Side-chain changes in a nanobody against a DUF5071 domain-containing protein

The target was a DUF5071 domain-containing protein, with this sequence: MAIDVREHLPRDKFDIANAEALIALGHPAVSPVLPDLLEWLQDCNWPVSKPIGDFLTTLPNEMAPLIWTVLRGNDHVWKYWCIFRLISTMPADTAEQFRSELARLAEDPTETERQEELHEVAKDALNVLWPSDGG

The starting nanobody, numbered sequentially rather than by an antibody scheme, was: QVQLAESGGGLVQPGGSLRLSCSASGGFDRIGIMGWYRQAPGKQRELVASINMKGSRETNYADSVKGRFTISRDNVEKRVYLEMNNLKPEDTAVYYCNAELLGREYWGQGTQVTVSS

Predicted structure:
């Protein structure tokens, strides 16, 4: 089973067929390769990223620890897409763990984080996930 | 929300050119990806071209349109364009503008492109 799952990892950014085969197997069968699937969100303009992203949004609790690995790393573009594509669509309870880091990005970004617009996507995600009361 | 409006479709002879335009309102500056899809009668909607609205501004094209179509953006006018050259009868379809913002998708109503003698 694990070897069959890995045989369907996309071979390149155009390999929709293998991505769809993994998606059809679904959770929990694909659990061992969720980190590999998250790598395809490093640029969400890649054709393979759309079906993979759609699938990963259905697994917010499984993806949350993997997203933390990205957020603790140095790939600000990948962080952008994780916030844009995954965190922003999470149920608020699951997203709560990211709230403090999103607030930091929004209010106190480093220069490289600002250059990759992490402050802007963080503000947008905060507004979607925890909209202010109307008053 | 984001509202998308396409224009520029029409009837053109094989070998001709058209330029499609898509305007976005209510959130253009926060859109992460925009693109053009097309749907011919009896066929599924397919990606034609897409452009990363952030960072690198990379583009992707369907194999069938590479070298003939060019997607581009104008941030001042808040538009995305599709330049279509050397048009062929198989390019006949309704063309739809698409935008992605924070994991959500938005679609225009579509504009007809017909390539016929």
């Amino acid at each position: 089973m694990a070897i069959d799952v890995r045989e369907h990892l996309p071979r390149d950014k155009f390999d929709i067929a293998n991505a769809e085969a993994l998606i059809a197997l679904g959770h929990p069968a694909v659990s061992p390769v969720l980190p590999d699937l998250l790598e395809w969100l490093q640029d969400c303009n890649w054709p393979v990223s759309k079906p993979i992203g759609d699938f990963l949004t259905t697994l917010p609790n499984e993806m949350a620890p993997l997203i933390w690995t990205v957020l603790r790393g140095n790939d600000h573009v990948w962080k952008y897409w994780c916030i844009f594509r995954l965190i922003s669509t999470m149920p608020a309870d699951t997203a709560e763990q990211f709230r403090s880091e999103l607030a930091r990005l929004a209010e106190d970004p480093t220069e490289t984080e600002r250059q990759e617009e992490l402050h802007e996507v963080a503000k947008d995600a905060l507004n979607v996930l925890w909209p202010s009361d109307g008053g | 929300q984001v509202q998308l409006a396409e224009s520029g479709g029409g009837l053109v002879q094989p070998g001709g050119s058209l330029r499609l335009s898509c305007s976005a309102s209510g959130g253009f500056d926060r859109i992460g990806i925009m693109g053009w899809y097309r749907q011919a009668p009896g066929k599924q909607r397919e990606l034609v071209a897409s452009i990363n609205m952030k960072g690198s501004r990379e583009t992707n094209y369907a194999d069938s349109v590479k070298g003939r179509f060019t997607i581009s953006r104008d941030n001042v006018e808040k538009r995305v364009y599709l330049e279509m050259n050397n048009l062929k009868p198989e390019d006949t379809a309704v063309y739809y503008c698409n935008a992605e913002l924070l994991g959500r998708e938005y679609w225009g109503q579509g504009t007809q492109v017909t390539v016929s003698s």

Every structure and every effect on binding described here was computed, not measured.

With I33L applied to the binder's CDR1, predicted binding was enhanced. Leucine lay against the target's Cys44, Asn45 and Trp81, just as isoleucine had. Elsewhere, binder Glu100 gained contact with target Phe84, while binder Asn60 lost target Pro47. Leucine's shape may have fitted better, though the contacts gave no clear reason. This variant became the working design.

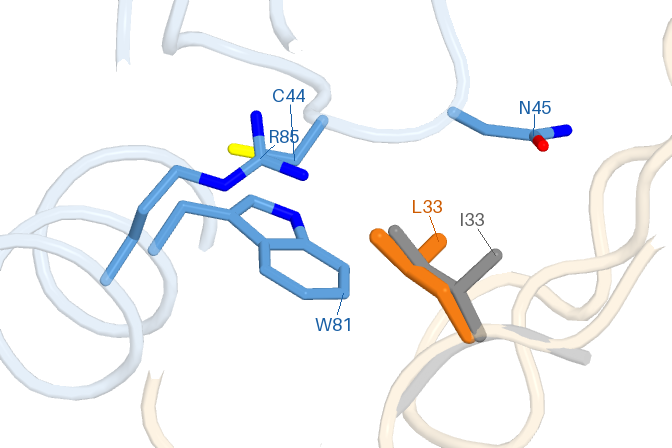
I33L is shown with the old side chain in gray, the new one in orange, and target Cys44, Asn45, Trp81 and Arg85 in blue. Dashes in these pictures mark polar contacts in a single prediction; a bond that most other predictions lack is treated as absent in the text.

N52T/S56T/E58R/L102I, compared with the working design, was predicted to enhance affinity. In CDR2, Glu58 had sat near the target's like-charged Asp43, whereas Arg58 formed a salt bridge with target Glu116 and leaned on Val77. Thr56 added a hydrogen bond to that same glutamate, while Thr52 gave up the asparagine's bond to Asp43. In CDR3, Ile102 kept leucine's packing partners but lost a backbone bond to target Ser88. Better pairing with the acidic surface plausibly helped, though no substitution was isolated. All four were carried forward.

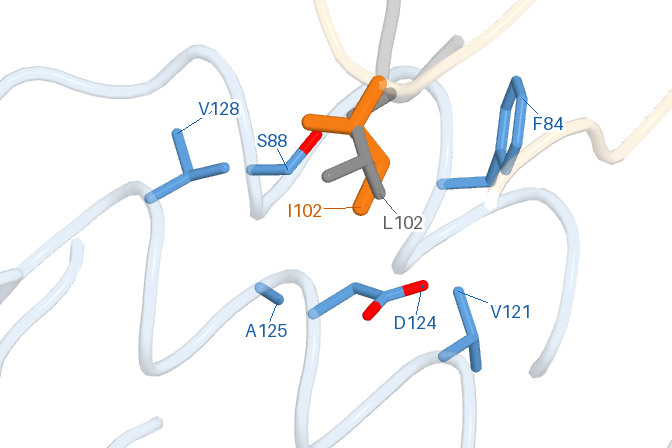
L102I is shown among target Phe84, Ser88, Asp124 and Val128.

The binder with S50G roughly matched the working design in predicted affinity. Ser50 in CDR2 had hydrogen-bonded to target Asn45, which glycine only grazed. That bond apparently added little, as can happen when water is an equally good partner. Serine stayed.

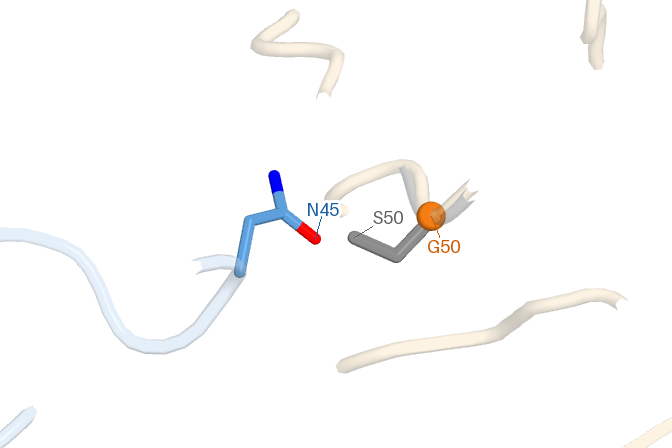
S50G is shown beside target Asn45.

The model said that R30K strengthened the interface. Arg30 in CDR1 had only brushed the target's Phe84 and Asp124, but lysine made a salt bridge with the aspartate. Both side chains are positive, so the gain probably came from where the charge was placed. Lys30 joined the working design.

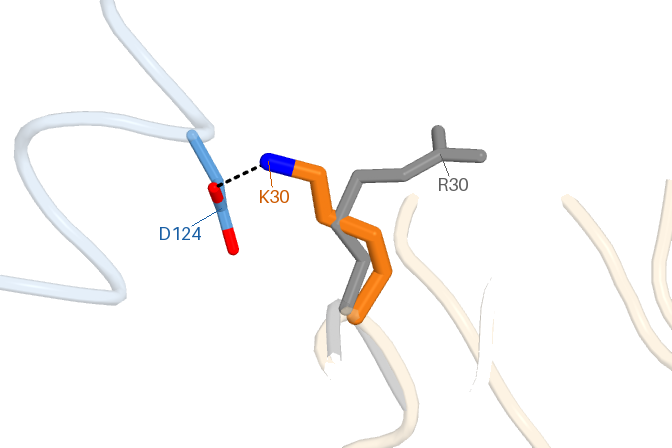
R30K is shown beside target Asp124.

The K30F variant's affinity was estimated to be far lower than that of the working design. Phenylalanine scarcely reached target Asp124 and had no charge to offer it, and binder Arg58 also lost its salt bridge to target Glu116. Losing these ion pairs was the likely cost, and lysine was kept.

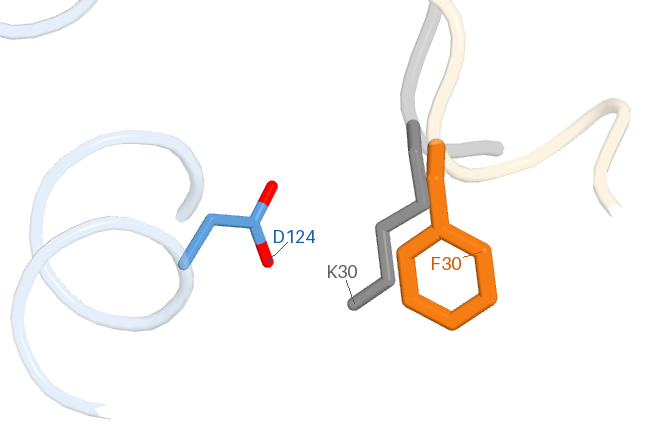
K30F is shown with target Asp124.

When the binder took on E100N, its predicted engagement with the target was severely impaired. Glu100 in CDR3 had rested on target Phe84 and paired with Arg85. The shorter, neutral asparagine lost that salt bridge and most of the packing, and the bridge from binder Arg58 to target Glu116 again disappeared. Asparagine seemed to supply nothing in return and was dropped.

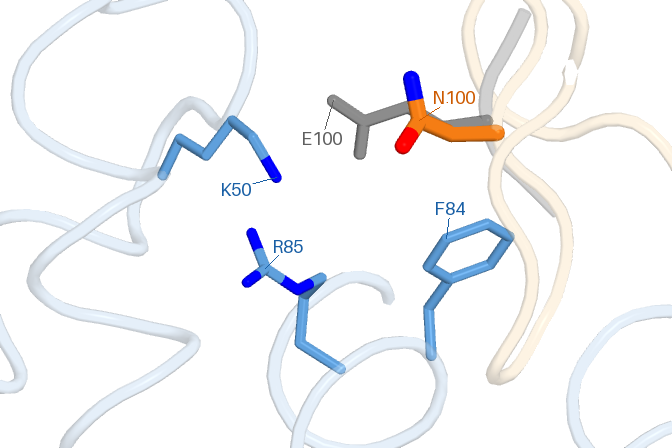
E100N is shown near target Lys50, Phe84 and Arg85.

With G32A/E100L applied, modelled binding improved. Gly32 in CDR1 had hardly met the target's Tyr80, Trp81 and Phe84, while alanine nestled against all three. Leu100 surrendered the bridge to target Arg85 but, unlike asparagine, held on to Phe84. Binder Asn98 gained a hydrogen bond to target Lys50, and binder Leu33 lost contact with Trp81. A charge at position 100 thus appeared dispensable given enough nonpolar packing, although neither substitution could be credited alone. Both entered the working design.

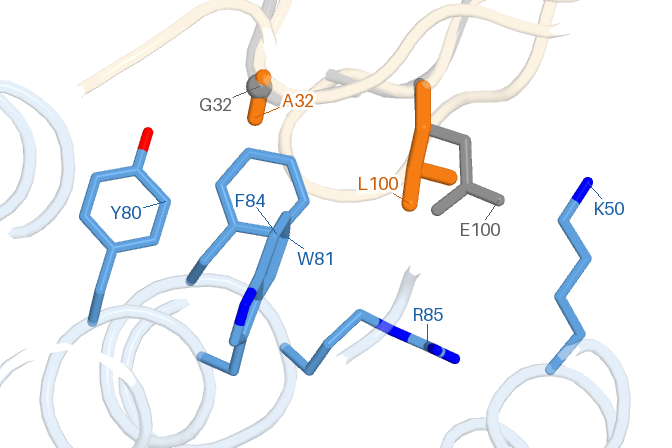
G32A/E100L is shown with target Lys50, Tyr80, Trp81, Phe84 and Arg85.

G103Y, set against that design, was predicted to reduce affinity. Gly103 in CDR3 had only skimmed target Thr89. Tyrosine covered the target's Ser88, Thr89 and Val128 and hydrogen-bonded to the Ser88 backbone, so the local contacts did not explain the decline. Binder Ile51 did lose its backbone bond to target Asn45, perhaps because the ring shifted the binder. Glycine remained.

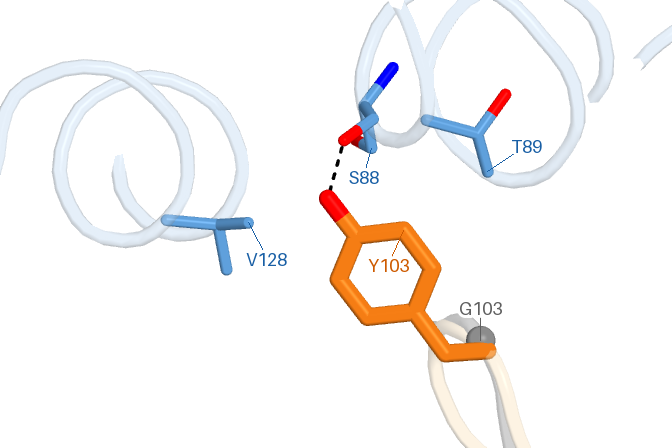
G103Y is shown with target Ser88, Thr89 and Val128.

The binder with L33R/S50E/G55D/I102L fell far short of the working design in the prediction. The original residues had engaged the target's Cys44, Asn45 and Glu117 and the surface around Phe84. The variant could not be placed reliably, so its contacts were unknown. Three new charges at closely fitted positions may have been hard to accommodate. The set was discarded.

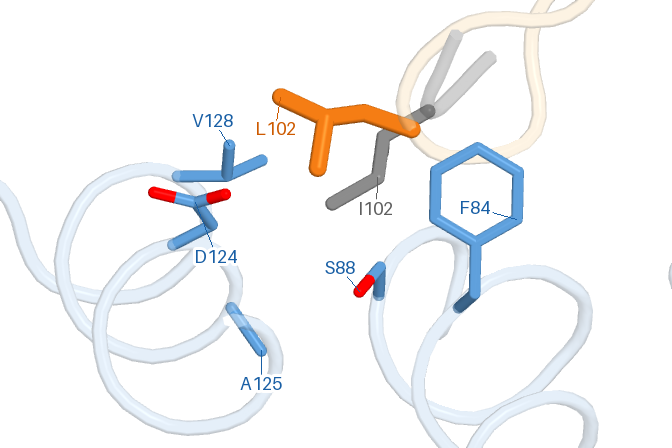
I102L is shown with target Phe84, Ser88, Asp124, Ala125 and Val128.

According to the model, A32R/L33F/L101F/G103S greatly weakened the interface. Ala32 and Leu33 had fitted against the target's aromatic patch and its Asn45 loop, while Leu101 and Gly103 made only glancing contact. Again no dependable binding arrangement emerged, so crowding by the larger side chains was only a guess. None was retained.

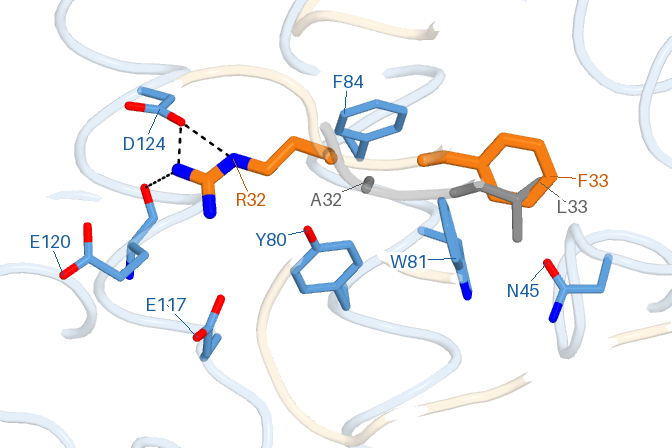
A32R/L33F is shown with target residues including Asn45, Tyr80, Trp81 and Phe84.

The affinity of the A32Y/T56R/I102M/E105Y variant was estimated to be lower than that of the working design. Tyr32 reached the target's Val121 and Asp124 but left Trp81. Arg56 replaced hydrogen bonds to target Glu116 with a salt bridge, and Met102 added target Ala125. In CDR3, Tyr105 traded a salt bridge with target Lys50 for packing and for hydrogen bonds to the target's Asp54 and Arg85. Meanwhile, binder Tyr37, Ile51 and Lys54 lost their links to target Lys50, Asn45 and Tyr80, respectively. These losses may have outweighed the additions, and the working design stood.

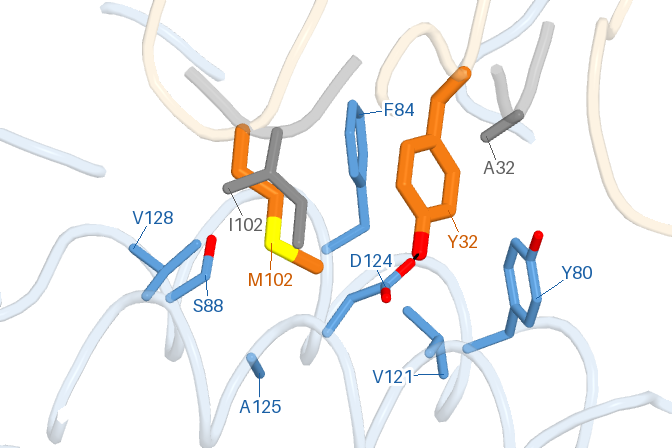
A32Y/I102M is shown with target Tyr80, Phe84, Val121, Asp124 and Ala125.

Once the binder took on L33I/T56A/R58H/E105L, its engagement was expected to be much poorer. Ile33 regained target Trp81, and His58 exchanged target Val77 for a hydrogen bond with Asp43. However, Ala56 lost the bonds to target Glu116, and Leu105 lost the salt bridge to target Lys50, which also parted from binder Asn98. Stripping partners from these charged residues was a plausible cause, though not one tested separately. The variant was set aside.

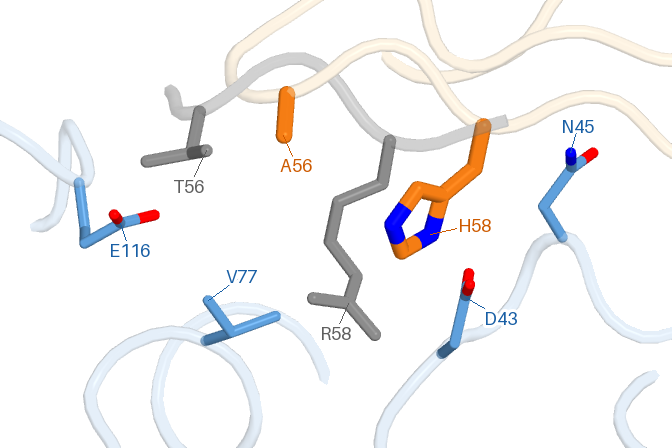
T56A/R58H is shown with target Asp43, Asn45, Val77 and Glu116.

With K30N/L101F applied, computed binding was sharply reduced. Asn30 made no lasting contact where lysine had paired with target Asp124, and Phe101 in CDR3, like leucine, only grazed target Phe84. Binder Arg57 gained a salt bridge to target Glu117, but Ala32 slipped off target Tyr80. The result echoed K30F, although the second substitution could have contributed. Neither was kept.

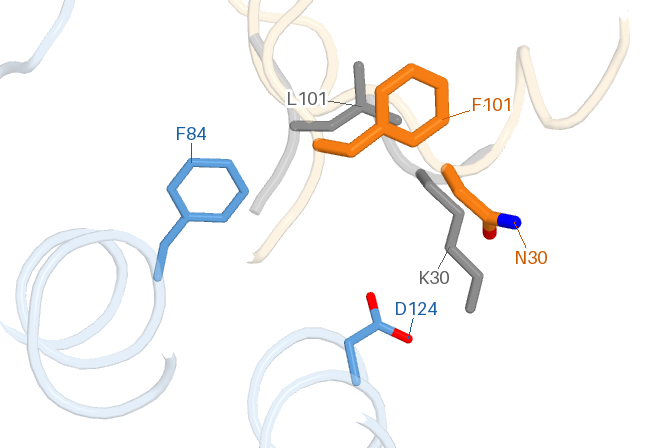
K30N/L101F is shown with target Phe84 and Asp124.

L100F/L101I, relative to the working design, was predicted to reduce affinity greatly. Phe100 spread beyond target Phe84 onto Lys50 and Arg85, while position 101 stayed marginal. Binder Ala32, Tyr37 and Lys54 lost contacts with target Tyr80, Lys50 and Glu117, and binder Glu105 came near the like-charged target Asp54. The bulkier ring may have pushed the interface out of register. Both leucines stayed.

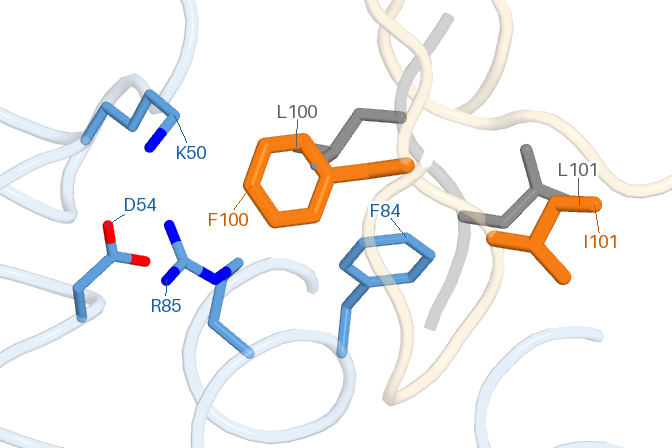
L100F/L101I is shown with target Lys50, Asp54, Phe84 and Arg85.

The binder with A32P/I51F/R58G/L101D was modelled as underperforming the working design by a wide margin. Pro32 kept the target's Trp81 and Phe84 but missed Tyr80. In CDR2, Phe51 and Gly58 both lost backbone bonds to target Asn45, and Gly55 lost its bond to target Glu117. Asp101 remained peripheral. Backbone bonds depend on loop shape, so a disturbed CDR2 was one possible explanation. These substitutions were not adopted.

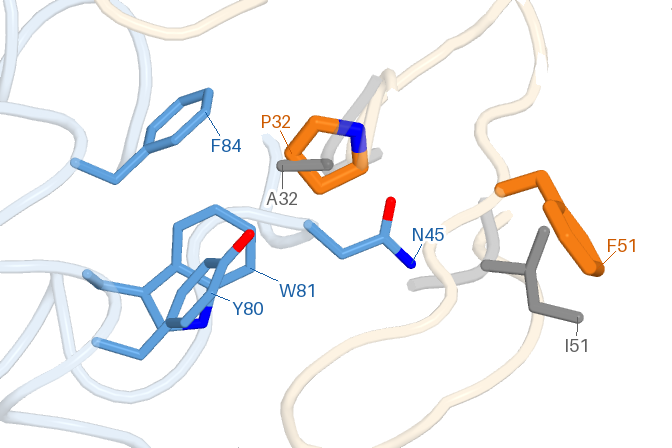
A32P/I51F is shown with target Asn45, Tyr80, Trp81 and Phe84.

The best design overall therefore carried R30K/G32A/I33L/N52T/S56T/E58R/E100L/L102I. It had a confidently modelled interface and was predicted to bind far better than the starting nanobody. Its sequence was: QVQLAESGGGLVQPGGSLRLSCSASGGFDKIALMGWYRQAPGKQRELVASITMKGTRRTNYADSVKGRFTISRDNVEKRVYLEMNNLKPEDTAVYYCNALLIGREYWGQGTQVTVSS

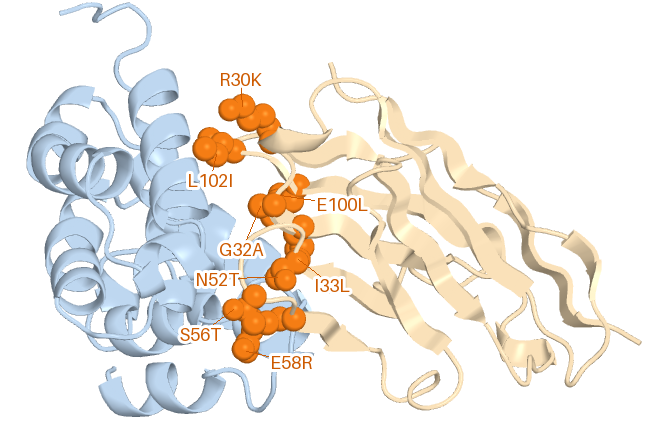
The whole final complex is shown with the target in pale blue, the binder in pale orange, and side chains that differ from the start as orange spheres.

So what did this target want? At its helical patch of Tyr80, Trp81 and Phe84, the predictions favored modest nonpolar side chains on the binder: Ala32 against the rings, Leu100 on Phe84, and Ile102 extending toward Val128. Binder Leu33 covered the target's neighboring Cys44 and Asn45.

Around that core, they favored well-placed polar partners. The clearest was binder Lys30 for target Asp124. Support came only from combined substitutions for binder Thr56 at target Glu116, Glu105 at target Lys50, and arginine rather than glutamate at binder position 58. The favored arrangement also kept the CDR2 backbone bonded to target Asn45.

The predictions argued against a neutral residue at binder position 30, asparagine at 100 and tyrosine at 103, and less directly against bulky residues at 32, 33 and 100. Larger side chains often added local contacts while established ones vanished elsewhere, so the favored designs were those that fitted the whole interface.